Researcher: The target is a cytosolic fatty-acid binding protein from the Cyclophyllidea tapeworms, and the binder is a 92-residue miniprotein.

Target: MDGFLGTWKMVSSEGFDQVMIRLGVDYLTRKTGNAIKPVIKIERHPDLPDTFTLQTINTFRSTLVQFKLGEPFLETTVDGRKVKTVITLEKSEHGGSWILRQCQVGDKVADIERRLVGSNEMHVVRSQ

Starting binder: MSKRLTSKELIEILKKHGLTPAMVVEILFDLAMDIGGPPVSSNPENLRRYKEIMRNPELVELIRELREIIDEMPGLRLRLRYVRISEDEVEQ

Predicted starting complex, target first:
């Protein structure tokens, strides 16, 4: 977990512009969207053992979840569904780097992988 | 055709209800990432505006319809790159 702790600012996205294009979002709104630079904070809970917080920070909607690795927790999605989520720390197959994986359990499995690239970059992949 | 709106039409209805382009994009990003958790904000006016939207069942249904359209996109994959910043940089 230590390598993932800290404050992280998004510097690029691949695929989100394609999502907006496929939804029919107008050019000016897409230009606004491509300028958004959300922040992620991953921290140890100050008081609870083995507990972490993951905060996403944006202009209008910021969220915070509290978790222990491997323990399911409930969260509410932006569209109002309640889902069970598990966050785990896994070792990569290809060279011993760590993956912070976030999975939702339910009718549809959502998968977010967070990987460290050196000490100062984090790459995040959402696939379906 | 009361329930068969296109995603473009759904987005225009959200804007007509007062969502700025930045708010719309944040909702779409959170839908595409399927990010959950209780909303918090340092700006009380932004949090109030978001809560008003989420109390309107018609707007929530539009957001769910957008979610369903995104869920059906073949080959959807988002790759995001983050860099570490210091607390001093955030507070500047």
């Amino acid at each position: 977990m230590d390598g993932f702790l800290g404050t992280w600012k998004m510097v690029s996205s691949e695929g989100f512009d394609q999502v907006m294009i496929r939804l029919g979002v107008d050019y000016l709104t897409r230009k606004t969207g491509n300028a958004i630079k959300p922040v992620i904070k991953i921290e140890r809970h100050p008081d609870l053992p083995d507990t972490f917080t993951l905060q996403t920070i944006n202009t209008f909607r910021s969220t915070l979840v509290q978790f222990k690795l491997g323990e399911p927790f409930l969260e509410t999605t932006v569209d109002g569904r309640k889902v069970k989520t598990v966050i785990t720390l896994e070792k990569s197959e290809h060279g011993g780097s760590w993956i912070l994986r976030q999975c939702q359990v339910g009718d549809k499995v959502a998968d977010i992988e967070r990987r460290l690239v050196g000490s100062n970059e984090m790459h995040v992949v959402r696939s379906q | 055709m009361s329930k068969r709106l296109t995603s473009k039409e759904l987005i225009e209805i959200l804007k007509k209800h007062g969502l700025t382009p930045a708010m719309v994009v944040e909702i779409l990003f959170d839908l595409a990432m399927d990010i959950g958790g209780p909303p918090v904000s340092s700006n009380p006016e932004n949090l109030r505006r978001y809560k008003e939207i989420m109390r309107n069942p018609e707007l929530v249904e539009l957001i769910r319809e957008l979610r369903e359209i995104i869920d059906e996109m073949p080959g959807l994959r988002l790759r995001l790159r983050y860099v570490r910043i210091s607390e001093d940089e955030v507070e500047q």

How does it sit?

Modeller: The binder's second helix lies against target Phe16, Leu23 and the Asn58 to Arg61 loop. Its lone strand pairs with target strands around Met10 and Val124. All structures and binding outcomes here are computed predictions, not experimental findings.

Researcher: The first round changes binder isoleucine 11 to methionine and isoleucine 85 to alanine. Ile11 grazes target Leu23 and Val25, while Ile85 rests on target Thr7 and Lys9. True or false: this costs binding.

Modeller: False; predicted binding is retained. Met11 brushes target Asp26. Ala85 loses the packing but keeps a backbone hydrogen bond to target Thr7, which may be what matters. The start remains the running best.

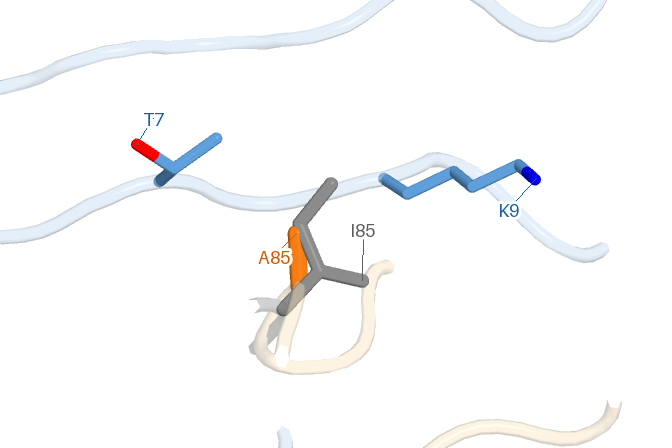
Isoleucine 85 to alanine beside target Thr7 and Lys9, with the old side chain gray, the new one orange and target residues blue. Each close-up shows one of several predicted models, with close polar atoms joined by dashes; the description keeps to bonds found in a majority of the models.

Researcher: Next come aspartate 71 to glutamate and tyrosine 82 to leucine. Asp71 forms a salt bridge with target Lys108, and Tyr82 sits among target Trp8, Met10, Ile40 and Val124. What is the expected outcome?

Modeller: Binding is likely impaired, so both are dropped. Glu71 keeps the bridge and Leu82 the same neighbours. Leucine may fill that hydrophobic site less well than a ring, though the changes aren't separated.

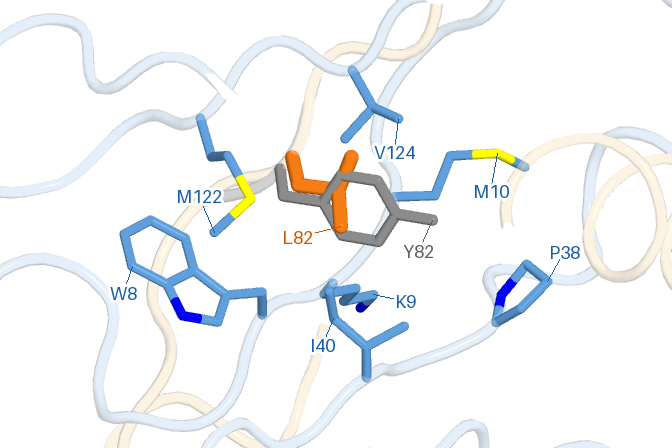
Tyrosine 82 to leucine among target Trp8, Met10, Ile40 and Val124.

Researcher: Take arginine 81 to alanine with glutamate 87 to aspartate. Arg81 packs against target Val11 and His123 and pairs with target Glu121; Glu87 pairs with target Lys41. Which binds more strongly, variant or running best?

Modeller: Neither; they look equivalent in the predictions, so the start stays. Asp87 keeps its salt bridge. Ala81 keeps only backbone bonds to target Val11 and Ser12, suggesting the arginine side chain is dispensable.

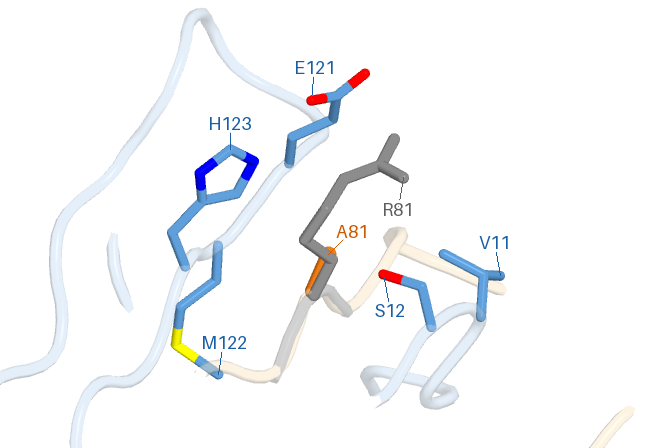
Arginine 81 to alanine near target Val11, Ser12, Glu121 and His123.

Researcher: Now isoleucine 11, at the interface's edge, goes to valine, and arginine 79, backbone-bonded to target Glu14, to asparagine. True or false: binding suffers.

Modeller: False; predicted binding holds, and neither is adopted. Val11 only grazes target Val25, and Asn79 keeps the backbone bond, which needs no particular side chain.

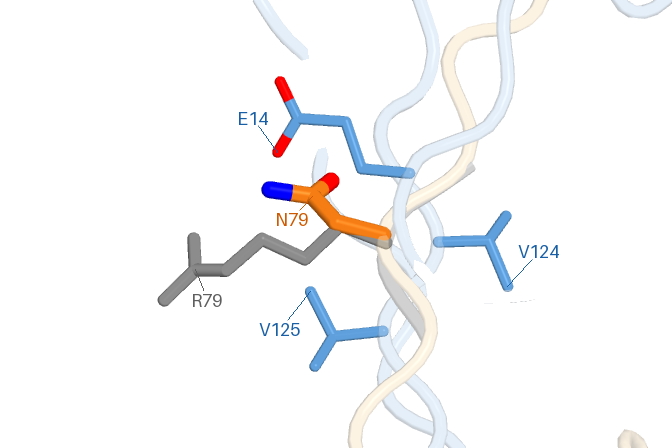
Arginine 79 to asparagine near target Glu14, Val124 and Val125.

Researcher: What should we expect from aspartate 34 to glycine with tyrosine 82 to phenylalanine? Asp34 bonds to target Gln104 and Arg81 but lies near target Asp79. Tyr82 occupies the site by target Trp8.

Modeller: Binding is likely improved, and this becomes the running best. Gly34 gives up the salt bridge but escapes the like charge, keeping a backbone bond to target Gln104. Phe82 keeps the ring's contacts without a hydroxyl to bury. Either could explain the gain.

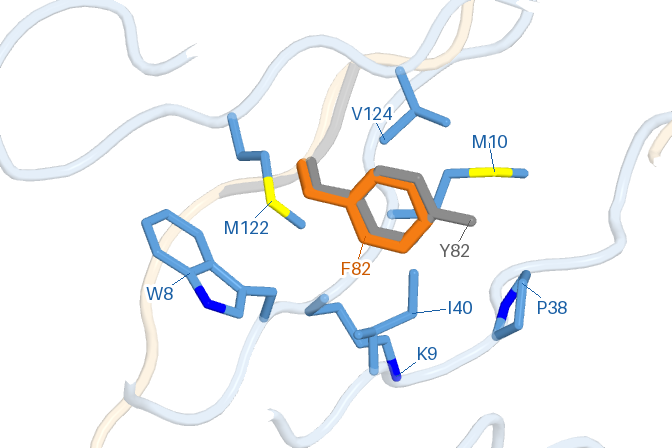
Tyrosine 82 to phenylalanine among target Trp8, Met10, Ile40 and Val124.

Researcher: Rank valine 40 to tryptophan plus valine 83 to glutamate against that. Val40 lies along target Ser62 to Leu64, and Val83 touches target Val11.

Modeller: The running best is predicted to bind more strongly, and stays. Trp40 adds contact with target Gln55, but Glu83 brings a negative charge near target Glu121. That repulsion or tryptophan's bulk may be responsible.

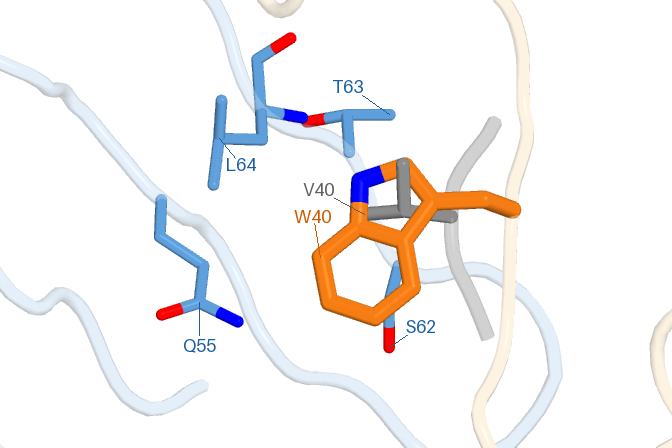
Valine 40 to tryptophan beside target Gln55, Ser62, Thr63 and Leu64.

Researcher: This round has methionine 73 to isoleucine and leucine 78 to valine. Met73 touches target Val19, Arg22 and Leu23; Leu78 touches target Phe16. True or false: some binding is lost.

Modeller: False; the model has binding about level, and neither is kept. Of those three contacts, Ile73 retains only target Arg22. Val78 still reaches target Phe16, so a smaller hydrophobic residue seems sufficient.

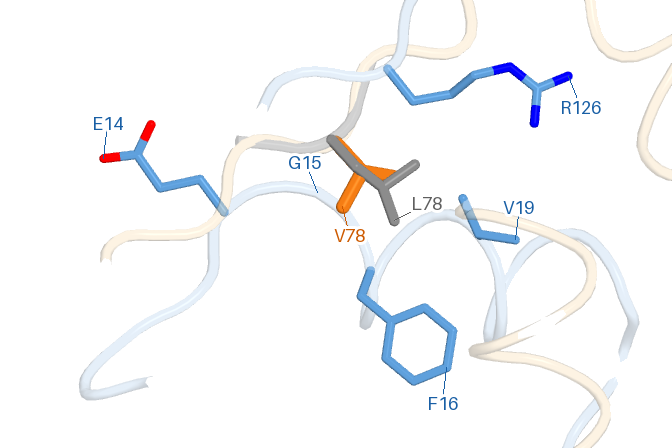
Leucine 78 to valine near target Phe16, Val19 and Arg126.

Researcher: What is the forecast for glutamate 26 to tryptophan with glycine 37 to methionine? Glu26 hydrogen-bonds to the backbone of target Thr59, Phe60 and Arg61, and Gly37 to that of target Thr76.

Modeller: Likely weaker binding, so both are discarded. Trp26 touches the loop but loses those hydrogen bonds, plausibly because it lacks a carboxylate to accept them. Met37 keeps its bond and meets target Thr63, though binder Gly36 and Val40 lose backbone bonds nearby.

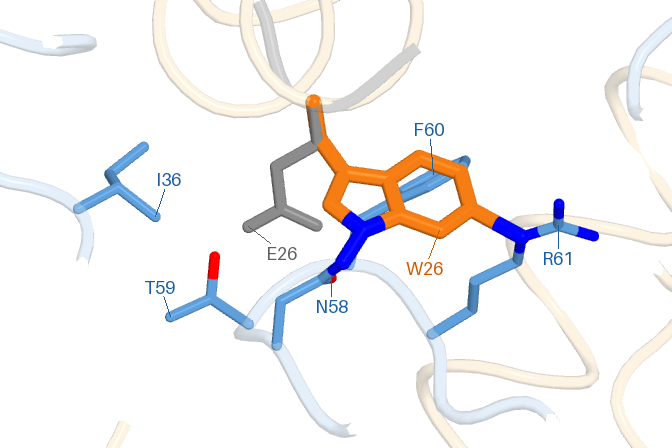
Glutamate 26 to tryptophan at the target loop from Asn58 to Arg61.

Researcher: How does valine 40 to isoleucine with leucine 76 to glutamate rank? Val40 lies along target Ser62 to Leu64. Leu76 packs against target Val19 and Gln128, also bonding to the latter's backbone.

Modeller: The running best is predicted to bind far more strongly, and stands. Ile40 keeps valine's contacts, whereas Glu76 loses leucine's and merely brushes target Val125. Charge at a hydrophobic contact is the likelier cause.

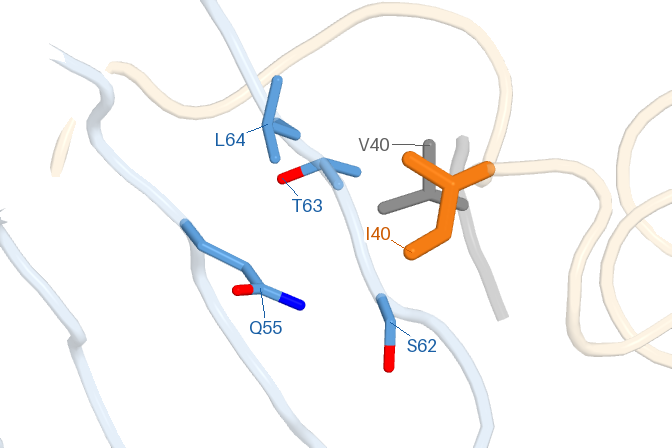
Valine 40 to isoleucine beside target Ser62, Thr63 and Leu64.

Researcher: Consider glutamate 26 to aspartate and arginine 77 to histidine. Glu26 holds the target loop's backbone, and Arg77 leans on target Val125. True or false: this weakens binding.

Modeller: False; expected binding is similar, and the running best is unchanged. Asp26 makes the same hydrogen bonds, so a shorter carboxylate apparently serves. His77 bonds to target Ser127 instead.

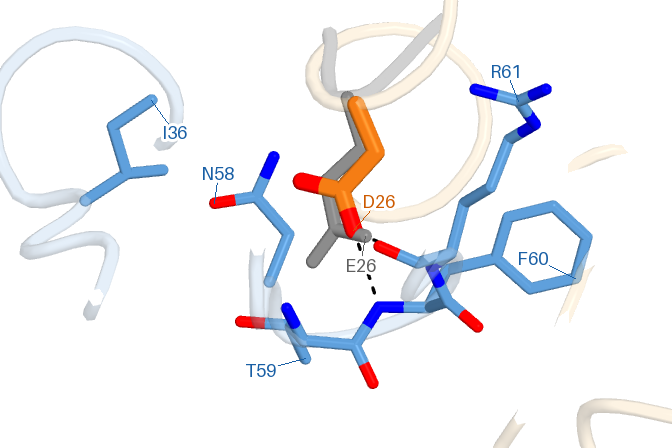
Glutamate 26 to aspartate at the target loop from Asn58 to Arg61.

Researcher: Give the outlook for aspartate 30 to lysine with isoleucine 63 to threonine. Asp30 forms a salt bridge with target Arg61, and Ile63 touches target Val78 and Asp79.

Modeller: Predicted binding is far weaker, so neither survives. Lys30 bonds to the backbone of target Arg61, but the salt bridge is gone. Thr63 keeps its neighbours. Putting a positive charge beside arginine probably does the harm, though threonine's polarity could contribute.

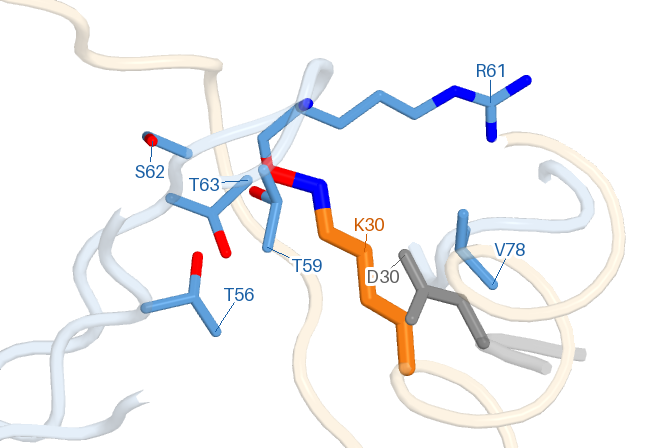
Aspartate 30 to lysine near target Arg61 and Val78.

Researcher: Rank methionine 23 to glutamate plus aspartate 71 to glutamate. Met23 rests on target Phe60. Asp71 now touches target Lys108 and bonds through its backbone to target Gln128.

Modeller: The variant appears stronger in the predictions and becomes the running best. Both glutamates keep the old contacts, which leaves the gain unexplained. Elsewhere, binder Arg49 and Ile53 meet target Phe60, and binder Met33 bonds to target Arg126, which may help.

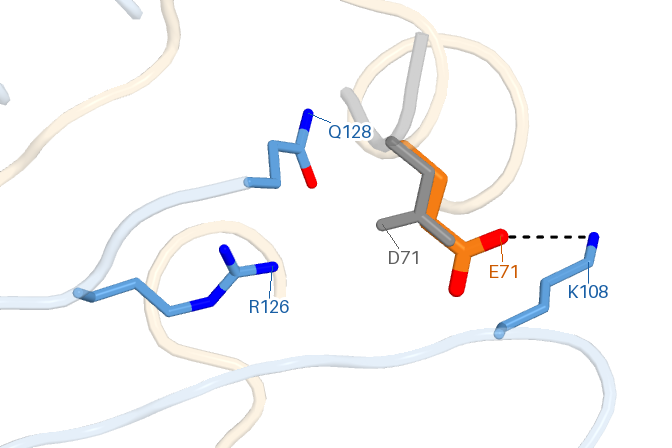
Aspartate 71 to glutamate near target Lys108, Arg126 and Gln128.

Researcher: Next are asparagine 46 to lysine and tyrosine 50 to glutamine. Asn46 bonds to target Thr59's backbone; Tyr50 lies on target Phe60 and Arg61 and bonds to target Val78. True or false: binding drops.

Modeller: False; predicted binding rises, and both carry forward. Lys46 stretches across target Phe60 and Arg61, hydrogen-bonding to target Asn58 and Ser62. Gln50 touches target Arg61 and bonds to the backbone of target Ser62. Long, flexible hydrogen-bond donors seem to suit this loop, though the credit can't be divided.

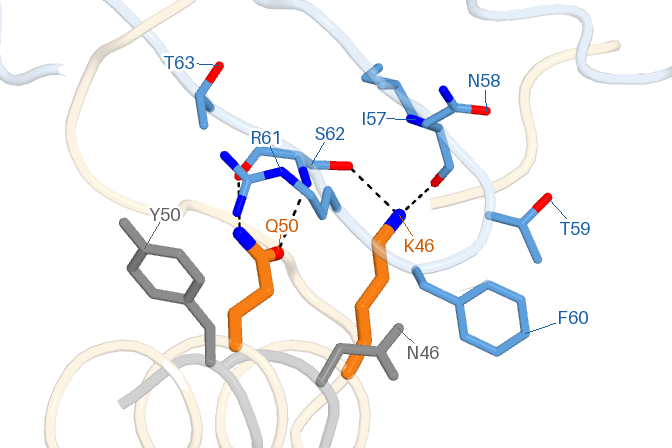
Asparagine 46 to lysine and tyrosine 50 to glutamine along target Asn58 to Ser62.

Researcher: What is expected of valine 40 to proline with lysine 46 to glutamate? Val40 bonds backbone to backbone with target Ser62, and Lys46 spans the loop as you describe.

Modeller: Binding is likely impaired, so both are left behind. Glu46 loses target Asn58 but bonds to target Arg61 and Ser62. Pro40 loses its backbone bond, and proline's lack of an amide hydrogen offers a plausible reason.

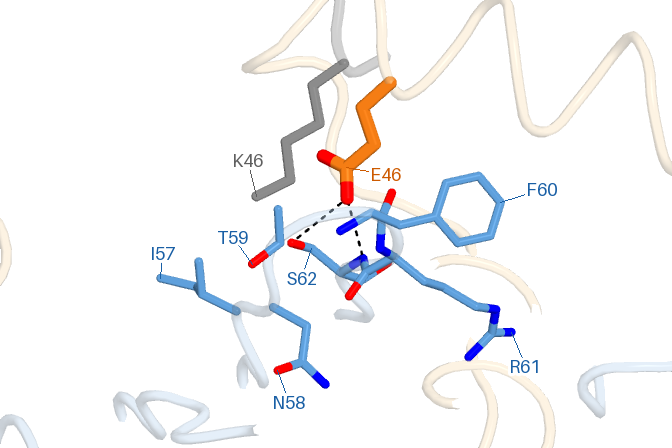
Lysine 46 to glutamate along target Asn58 to Ser62.

Researcher: Where does lysine 15 to arginine with proline 38 to lysine rank? Lys15 bonds to target Asp26 and Thr29, and Pro38 to the backbone of target Leu64.

Modeller: It looks equivalent in computed binding, so the running best stays. Lys38 keeps the backbone bond. Arg15 finds no lasting partner, suggesting those polar contacts contribute little.

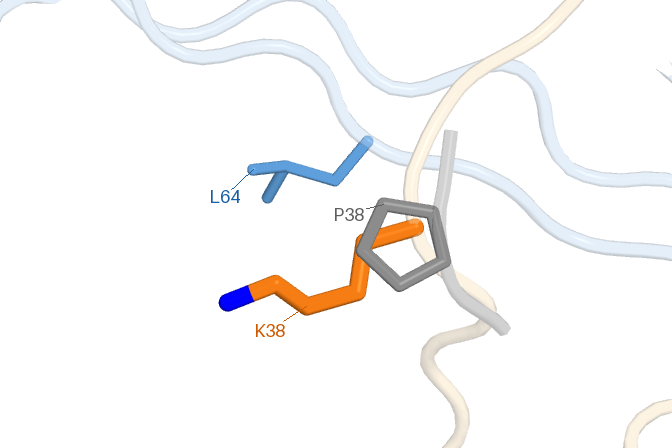
Proline 38 to lysine beside target Leu64.

Researcher: Now take glutamate 26 to alanine and glutamate 91 to isoleucine. Glu26 makes its loop hydrogen bonds, and Glu91 grazes target Ile57. True or false: this costs binding.

Modeller: True; predicted binding falls, and both are dropped. Ala26 hardly reaches the loop, and Ile91 has no stable contact. The missing carboxylate is the likely cause, consistent with the tryptophan and aspartate rounds.

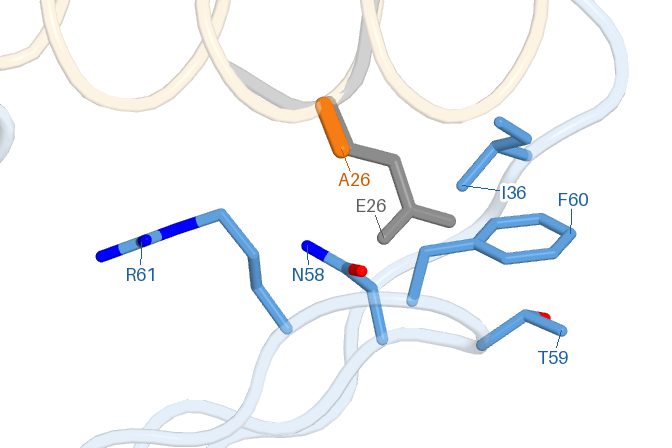
Glutamate 26 to alanine at the target loop from Asn58 to Arg61.

Researcher: Which design is best overall?

Modeller: The one carrying Glu23, Gly34, Lys46, Gln50, Glu71 and Phe82. It is predicted to bind far better than the start, with a confidently modelled interface.

Final binder: MSKRLTSKELIEILKKHGLTPAEVVEILFDLAMGIGGPPVSSNPEKLRRQKEIMRNPELVELIRELREIIEEMPGLRLRLRFVRISEDEVEQ

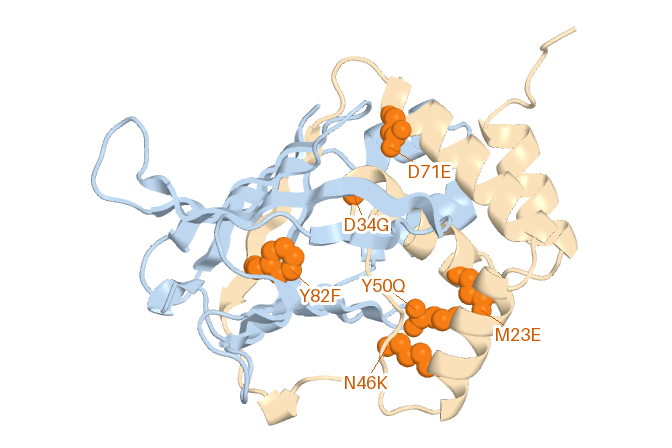
The final complex, with the target pale blue, the binder pale orange and side chains that differ from the start as orange spheres.

Researcher: What does this target want from a binder?

Modeller: Changes came in pairs, so these are inferences. At the target's Asn58 to Ser62 loop, the predictions favor a carboxylate at binder position 26 for the backbone, another at 30 for target Arg61, and long polar side chains at 46 and 50. They also favor an aromatic ring at 82 beside target Trp8, a hydrophobic residue at 76, and glycine at 34, near target Asp79. Along the binder strand, backbone pairing seems to matter more than the side chains at 79 and 81.

The predictions argue against removing the acid at 26, a positive charge at 30, and a negative one at 76 or 83. At 40, valine is the safest choice, since every replacement appeared in a design predicted to be weaker.